# Side-Chain Changes at the Interface of a Minibinder and a Nucleoside 2-Deoxyribosyltransferase

## Target surface and starting design

The binder covers a surface made of two helical stretches of the target, with strands and loops alongside. Oily and aromatic side chains share this surface with acidic and basic ones, so both packing and charge come into play. The target is a nucleoside 2-deoxyribosyltransferase from Prevotella, possibly a single domain of it. Enzymes of this family move a deoxyribose sugar from one nucleobase to another.

Every structure and outcome below is computed, not measured: each is a plausible but untested prediction from a structural model, and whether any of these designs really binds is unknown.

Target sequence: MWKKQGSWNFFHAKLIPNSSIDYINATDTVLTEHIGLGSLSVKARTKEDDVHIYERDTEWLRSSDVLIAECTNPSHGVGYELAYAEARNIPVHIFYDKRKANISAMLNGNAYFKVYPYENEAEIYPVLDIILGNK

Starting design, an 83-residue minibinder: SIFEMLRPIHERADSMNREELEDFAEELEELMDEIDERLDEAEDPGDPEVRADQLRLLLLQIVYRHVEDLLEEMEEEEEEAEQ

In the starting model, binder Ile2 and Phe3, in the N-terminal loop, lie against target Tyr125 and its neighbours. Helix 1 adds Leu6 and His10 at the same tyrosine. Leu39 and Ala42, at the end of helix 2 and in the loop after it, reach target Arg56 and Trp60. Helix 3 runs past target Glu121, Glu70 and Lys100, placing Ile62, Arg65, His66 and Asp69 there. Each candidate below changes the working design, which is the best design so far.

## Candidate 1: histidine 10 to alanine

His10 sits on helix 1 of the binder. It packs against target Glu121 and Tyr125 and hydrogen-bonds to Tyr125. Alanine keeps only a methyl group.

Engineered into the working design, the change is predicted to loosen binding to the target by a large margin, and it is not kept. The model finds no placement it trusts for this candidate, so there are no new contacts to read. A likely reason is that alanine can supply neither the ring nor the hydrogen bond.

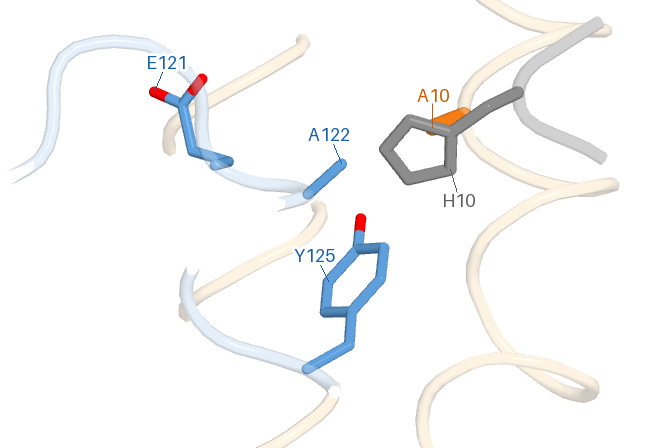
Close-up of histidine 10 to alanine, with the old side chain in gray, the new one in orange, and target residues Glu121, Ala122 and Tyr125 in blue. Each close-up shows one of several predicted models, with close polar atoms joined by dashes; some don't hold up in repeat predictions, and the text doesn't count them.

## Candidate 2: aspartate 69 to serine

Asp69 lies on helix 3. It forms salt bridges with target Arg99 and Lys100, but its negative charge also sits close to target Asp97 and Glu121. Serine is smaller, polar and uncharged.

Now consider aspartate 69 to serine: it is predicted to help binding to the target, a plain gain, and serine 69 joins the working design. Ser69 hydrogen-bonds to Arg99, Lys100 and Glu121. The gain probably reflects relief from repulsion between like charges, with polar links to the basic residues still in place.

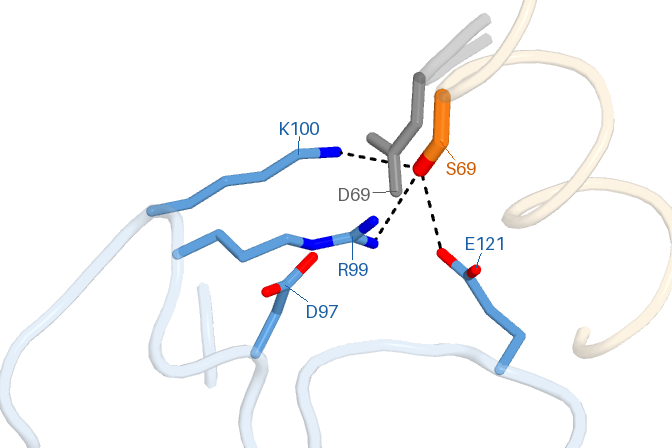
Close-up of aspartate 69 to serine, with target residues Asp97, Arg99, Lys100 and Glu121.

## Candidate 3: isoleucine 9 to lysine, glutamate 29 to phenylalanine, alanine 42 to valine

This candidate makes three changes. Ile9, on helix 1, has no steady contact with the target. Glu29, on helix 2, packs against target Trp2. Ala42, in the loop after helix 2, packs against target Trp60, and its backbone hydrogen-bonds to target Arg56.

Engagement of the target by this triple variant is predicted to wane sharply, and none of the three changes is kept. No new side chain makes a steady contact, and the contacts of Glu29 and Ala42 disappear. Ile2 also loses its packing on Tyr125, Leu128 and Asp129, while Arg65 gains a hydrogen bond to Thr72. The lost contacts fit the poorer prediction, but the three changes cannot be separated.

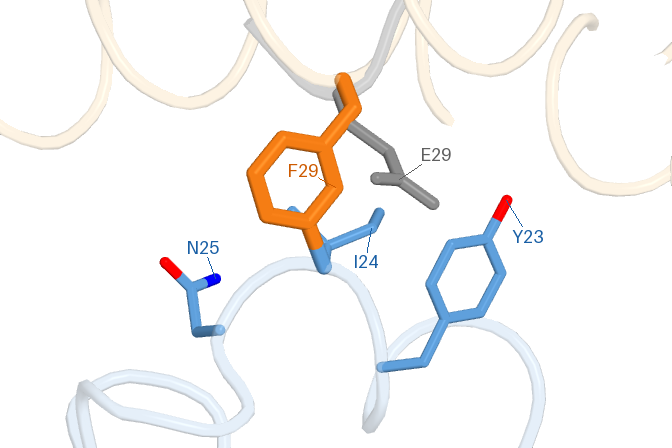
Close-up of glutamate 29 to phenylalanine, with the old binder laid onto the new pose and target residues Tyr23, Ile24 and Asn25.

## Candidate 4: leucine 39 to valine

Leu39 is near the end of helix 2. Its side chain packs against target Trp60, and its backbone hydrogen-bonds to target Arg56. Valine is also oily, but shorter.

The valine 39 variant is predicted to leave this binder far less able to bind the target, so leucine stays. Val39 still packs against Trp60, but the backbone bond to Arg56 is gone. Elsewhere, Ala42 leaves Trp60 and Ser69 loses its bond to Arg99. The shorter side chain may fill the space beside Trp60 less well.

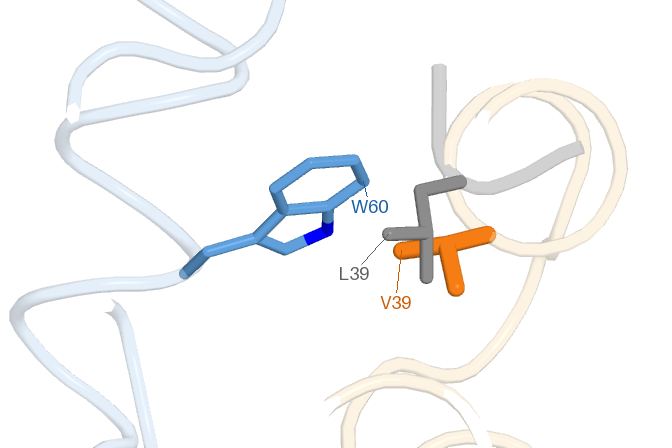
Close-up of leucine 39 to valine, with target residue Trp60.

## Candidate 5: glutamate 30 to arginine

Glu30 is on helix 2 and has no steady contact with the target. Arginine reverses its charge and lengthens the side chain.

Engineered into the working design, this change is predicted to preserve binding to the target at about the same level. It brings no advance, so glutamate stays. Arg30 finds no steady partner on the target either, which probably explains why the charge matters so little here.

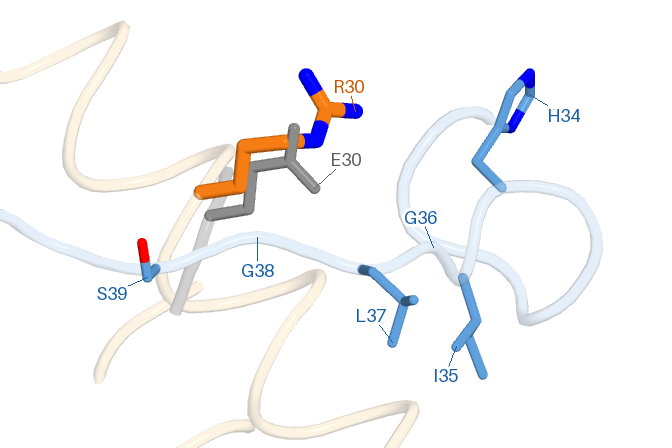
Close-up of glutamate 30 to arginine, with target residues His34, Ile35, Gly36, Leu37, Gly38 and Ser39.

## Candidate 6: arginine 7 to tyrosine

Arg7 is on helix 1, next to Leu6, and makes no steady contact with the target. Tyrosine replaces its charged chain with an aromatic ring.

Next is arginine 7 to tyrosine, which is predicted to help binding to the target, again a plain gain. Tyrosine 7 is carried forward. Its side chain packs against target Ala122, and binder Leu58 gains packing on target Phe11. The likely benefit is that an aromatic ring offers this small, oily alanine more to pack against than a charged chain does.

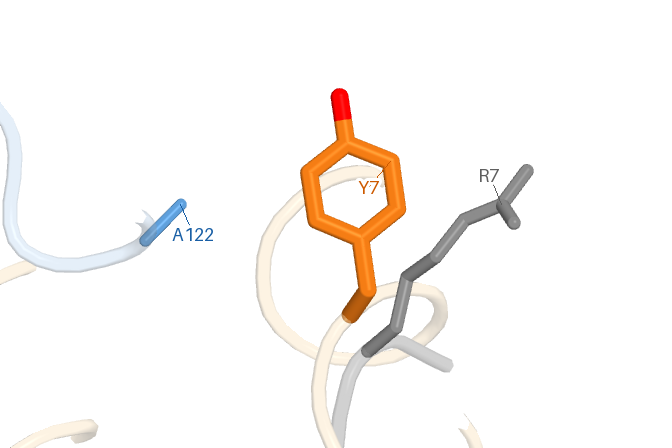
Close-up of arginine 7 to tyrosine, with target residue Ala122.

## Candidate 7: isoleucine 2 to glutamine, glycine 46 to lysine, glutamate 68 to asparagine

Three changes arrive together. Ile2, in the N-terminal loop, packs against target Tyr125, Leu128 and Asp129, and its backbone hydrogen-bonds to Asp129. Gly46, in the loop before helix 3, and Glu68, on helix 3, have no steady target contacts.

Engagement of the target by this triple variant is predicted to intensify plainly, and all three changes enter the working design. Gln2 keeps the backbone bond to Asp129 but not the packing. Ser1 gains a hydrogen bond to Asp129, and Phe3 now packs on Leu128 and Asp129, giving up its own backbone bond to Asp129 and its contact with Pro126. Lys46 and Asn68 still touch nothing steadily. The rearranged N-terminus may contribute, but the gain belongs to the set and not to any one change.

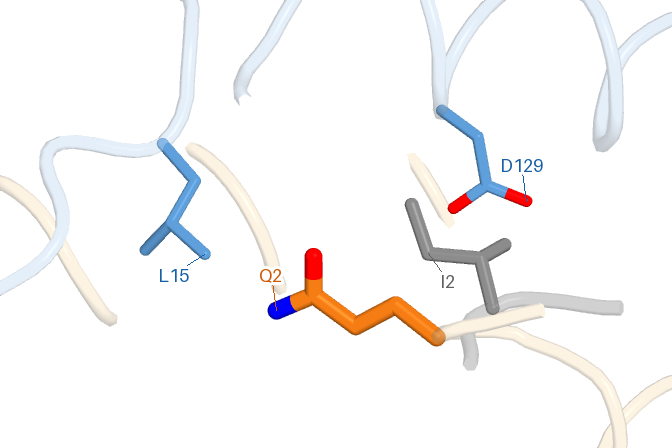
Close-up of isoleucine 2 to glutamine, with the old binder laid onto the new pose and target residues Leu15 and Asp129.

## Candidate 8: leucine 6 to glutamine

Leu6, on helix 1, packs against target Tyr125. Glutamine is of similar length but polar.

The glutamine 6 variant is predicted to leave this binder far less able to bind the target, and leucine is retained. Gln6 makes no steady contact. The backbone bond from Gln2 to Asp129, the packing of Tyr7 on Ala122 and the hydrogen bond from His66 to Glu121 are lost as well. A polar side chain is probably a poor replacement for an oily one against Tyr125.

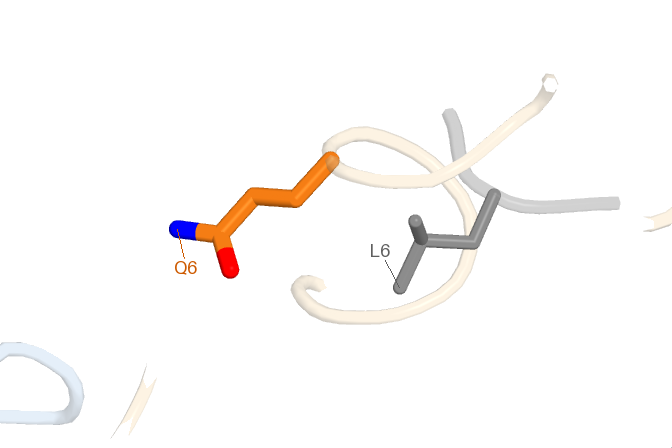
Close-up of leucine 6 to glutamine, with the old binder laid onto the new pose and no target residue near enough to be drawn.

## Candidate 9: isoleucine 62 to valine

Ile62, on helix 3, packs against target Glu121, Ile124 and Tyr125. Valine has the same character with one carbon fewer.

Engineered into the working design, valine 62 is predicted to loosen binding to the target by a large margin, and isoleucine stays. Val62 still packs on Ile124 and Tyr125 but no longer on Glu121, and Arg65 also stops packing on Glu121. The missing carbon may leave the contact less well filled, though so large an effect is more than these few losses clearly explain.

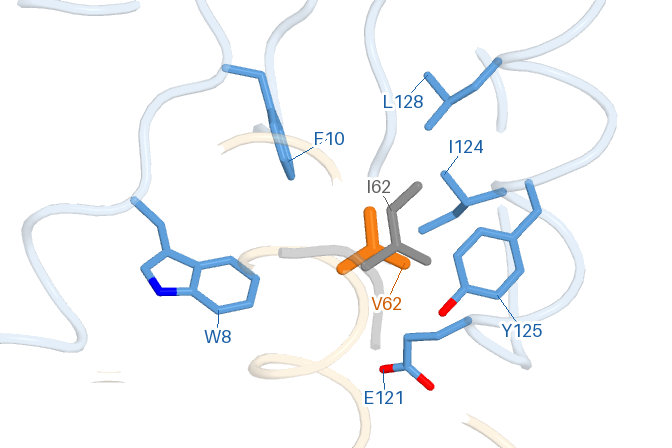
Close-up of isoleucine 62 to valine, with target residues Trp8, Phe10, Glu121, Ile124, Tyr125 and Leu128.

## Candidate 10: phenylalanine 24 to leucine

Phe24 is on helix 2 and has no steady contact with the target. Leucine keeps the oily character but removes the aromatic ring.

Turning to phenylalanine 24 to leucine, the prediction is that it hurts binding to the target badly, and the working design keeps phenylalanine. Leu24 has no steady target contact either. The binder's modelled placement shifts, but the contacts do not explain the size of the loss.

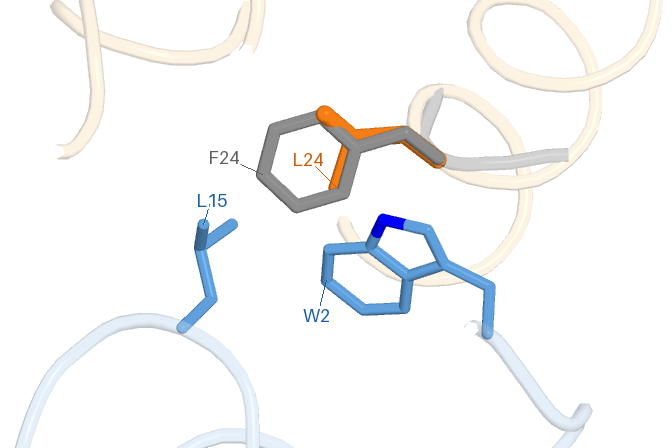
Close-up of phenylalanine 24 to leucine, with the old binder laid onto the new pose and target residues Trp2 and Leu15.

## Candidate 11: arginine 65 to serine

Arg65, on helix 3, forms a salt bridge with target Glu70 and packs against Glu70 and Glu121. It also sits near Lys100, which carries the same charge. Serine is short and neutral.

Engagement of the target by the serine 65 variant is predicted to wane, a plain loss, and arginine stays. Ser65 hydrogen-bonds to Glu121 and packs on it, but no longer reaches Glu70, and His10 loses its packing on Glu121. The loss of a positive charge facing two acidic residues is the likely reason.

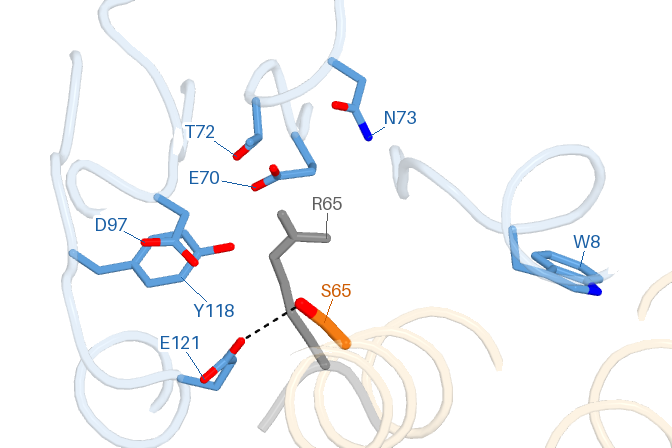
Close-up of arginine 65 to serine, with target residues Trp8, Glu70, Thr72, Asn73, Asp97, Tyr118 and Glu121.

## Candidate 12: leucine 6 to glutamine, glutamate 41 to alanine, glutamine 61 to glycine

Leu6 on helix 1 again packs against target Tyr125. Glu41, on helix 2, has no steady target contact, and Gln61, on helix 3, only grazes target Phe11 and His12.

This triple variant is predicted to leave the binder far less able to bind the target, and none of its changes is kept. Here Gln6 does pack on Tyr125, while Ala41 and Gly61 make no steady contact. Phe3 gains packing on Leu132, and His10 on Ala122. Glutamine 6 alone already brings a large predicted loss, so it may account for much of this one; the shares of the other two remain unknown.

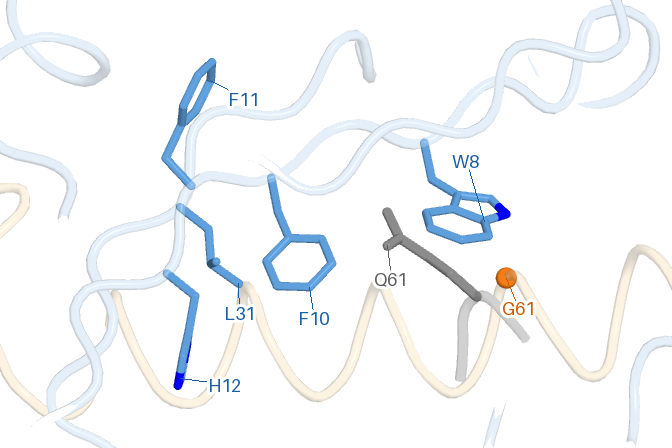
Close-up of glutamine 61 to glycine, with target residues Trp8, Phe10, Phe11, His12 and Leu31.

## Candidate 13: aspartate 36 to glutamine, leucine 59 to glycine, isoleucine 62 to valine

Asp36, on helix 2, has no steady target contact in the working design. On helix 3, Leu59 packs against target Tyr125, and Ile62 packs against Glu121, Ile124 and Tyr125.

Engineered into the working design, this trio is predicted to loosen binding to the target by a large margin, and it is set aside. Gly59 only brushes Tyr125, Gln36 touches nothing steadily, and Val62 keeps all three of its neighbours. New packing appears from Phe3 to Leu132, Met5 to Thr27 and Gln61 to Trp8. Valine 62 alone is also predicted to be far worse, so the effect of glycine 59 cannot be isolated.

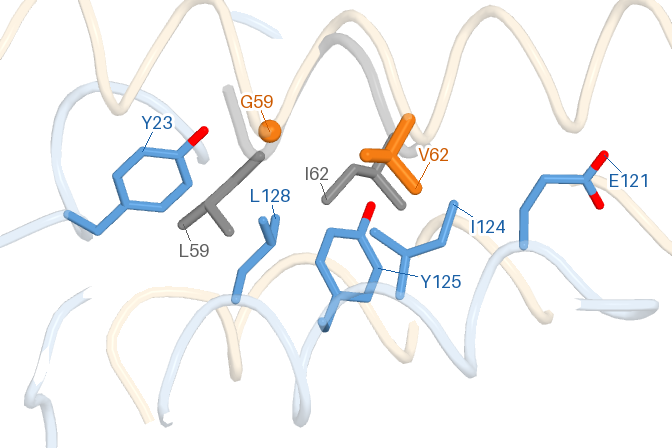
Close-up of isoleucine 62 to valine and leucine 59 to glycine, with target residues Tyr23, Glu121, Ile124, Tyr125 and Leu128.

## Candidate 14: lysine 46 to tryptophan

Lys46, in the loop before helix 3, has no steady contact with the target. Tryptophan is bulky and aromatic.

As for lysine 46 to tryptophan, it is predicted to hurt binding to the target severely, and lysine stays. Trp46 packs against target Ser63, as does Pro45, and Asp40 gains a salt bridge with Arg56. In exchange, the backbones of Leu39 and Ala42 lose their hydrogen bonds to Arg56. The bulky ring may disturb this loop enough to outweigh its new contact.

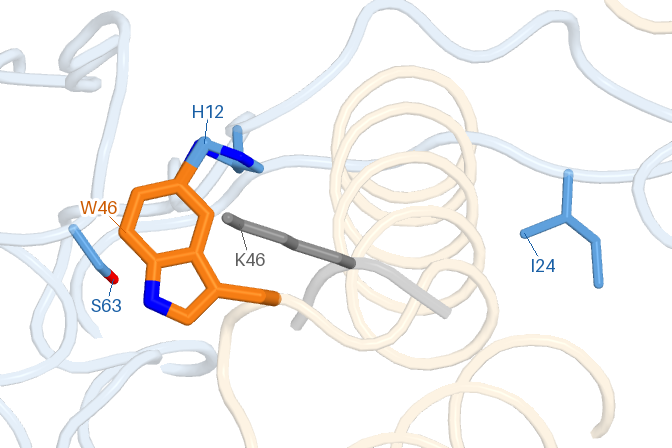
Close-up of lysine 46 to tryptophan, with target residues His12, Ile24 and Ser63.

## Candidate 15: histidine 10 to glutamine

His10 packs against target Glu121 and Tyr125 and hydrogen-bonds to Tyr125. Glutamine can also form hydrogen bonds but has no ring.

Engagement of the target by the glutamine 10 variant is predicted to wane sharply, so histidine remains. Yet Gln10 keeps the bond to Tyr125, adds one to the backbone of Ala122, and packs on Glu121, Ala122 and Tyr125. These contacts do not explain the loss. The missing aromatic ring is one possible reason.

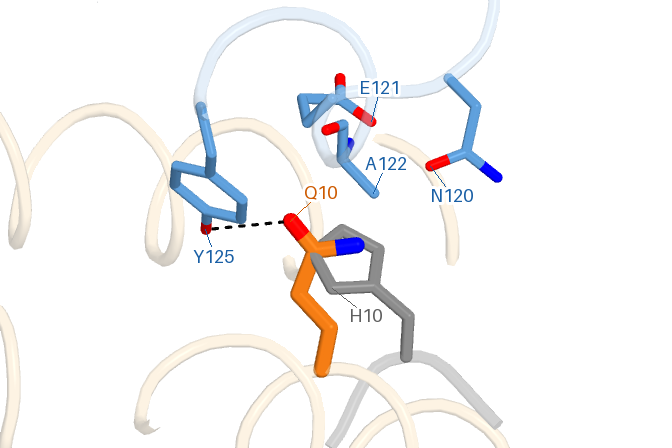
Close-up of histidine 10 to glutamine, with target residues Asn120, Glu121, Ala122 and Tyr125.

## Candidate 16: arginine 65 to glutamine

Arg65 holds its salt bridge with target Glu70 and packs against Glu70 and Glu121. Glutamine is long and polar but uncharged.

The glutamine 65 variant is predicted to leave this binder less able to bind the target, a plain loss, and arginine stays. Gln65 hydrogen-bonds to Glu70 and Tyr118 and packs on Glu121. Since it still reaches Glu70, the missing positive charge is the likelier reason.

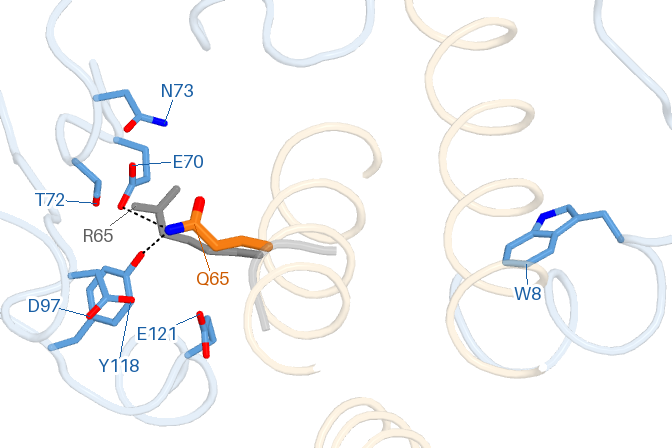
Close-up of arginine 65 to glutamine, with target residues Trp8, Glu70, Thr72, Asn73, Asp97, Tyr118 and Glu121.

## Candidate 17: leucine 6 to lysine

Leu6 packs against target Tyr125. Lysine is longer and positively charged.

Engineered into the working design, lysine 6 is predicted to loosen binding to the target by a large margin, and leucine is kept. Lys6 leaves Tyr125 and only skims Asp129. The hydrogen bonds from Ser1 and the Gln2 backbone to Asp129 vanish, as does the packing of Tyr7 on Ala122. A charged chain is probably ill suited to the oily contact leucine makes.

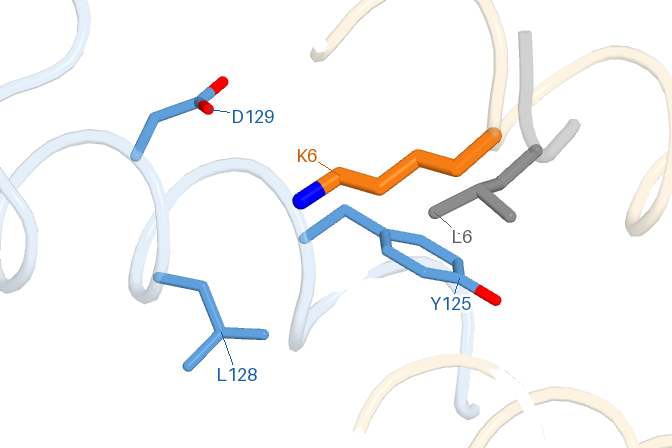
Close-up of leucine 6 to lysine, with target residues Tyr125, Leu128 and Asp129.

## Candidate 18: arginine 51 to glutamate

Arg51, near the start of helix 3, packs against target Ile16. Glutamate is shorter and reverses the charge.

Finally, arginine 51 to glutamate is not expected to change binding to the target: the prediction is about level. With no advance, arginine stays. Glu51 leaves Ile16 and lightly touches Phe10, His12 and Ala13. The packing on Ile16 probably contributes little.

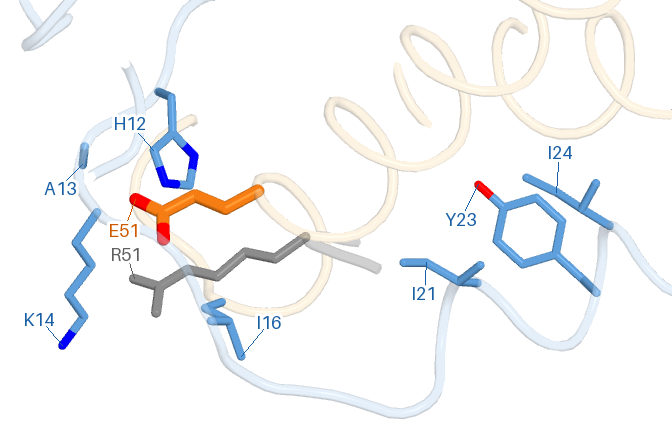
Close-up of arginine 51 to glutamate, with target residues His12, Ala13, Lys14, Ile16, Ile21, Tyr23 and Ile24.

## Final design

The best design overall is the one reached with candidate 7. It carries glutamine 2, tyrosine 7, lysine 46, asparagine 68 and serine 69, and is predicted to bind far better than the starting design.

Final design: SQFEMLYPIHERADSMNREELEDFAEELEELMDEIDERLDEAEDPKDPEVRADQLRLLLLQIVYRHVNSLLEEMEEEEEEAEQ

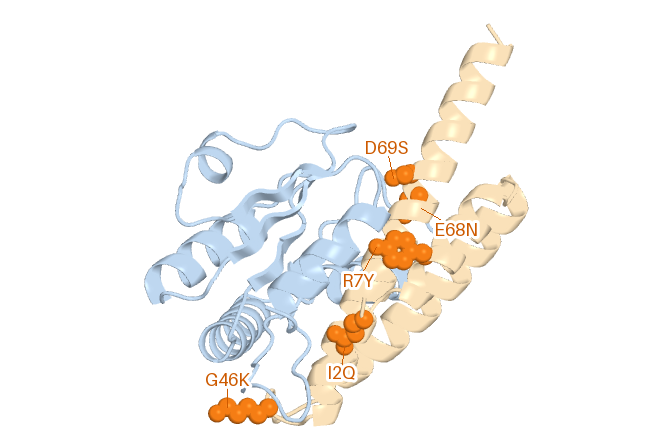
The whole final complex, with the target in pale blue, the binder in pale orange, and the side chains that differ from the start shown as orange spheres.

## What this target wants from a binder

The predictions favor an oily, closely fitted core around target Tyr125. Position 6 calls for leucine, since both glutamine and lysine are predicted to cost a great deal there. Position 62 favors isoleucine over even the slightly smaller valine. Position 10 favors histidine: glutamine falls far behind despite keeping the hydrogen bond, so polarity alone does not seem to be enough. Tyrosine at position 7 adds useful packing on Ala122.

Near target Trp60 and Arg56, leucine 39 is preferred to valine. In the nearby loop, tryptophan 46 is best avoided, while lysine 46 is known only as part of a favorable set with glutamine 2 and asparagine 68.

Charge matters along helix 3. Arginine 65 suits the acidic pair Glu70 and Glu121 better than serine or glutamine does. At position 69, beside both acidic and basic target residues, small, neutral serine is favored over aspartate.

Contacts are not the whole story. Phenylalanine 24 has no steady target contact, yet replacing it with leucine is predicted to be costly. Positions 30 and 51 tolerate a reversal of charge, so they offer more freedom. The effects of changing positions 9, 29, 36, 41, 42, 59 and 61 remain unresolved, because those changes were tried only in combination.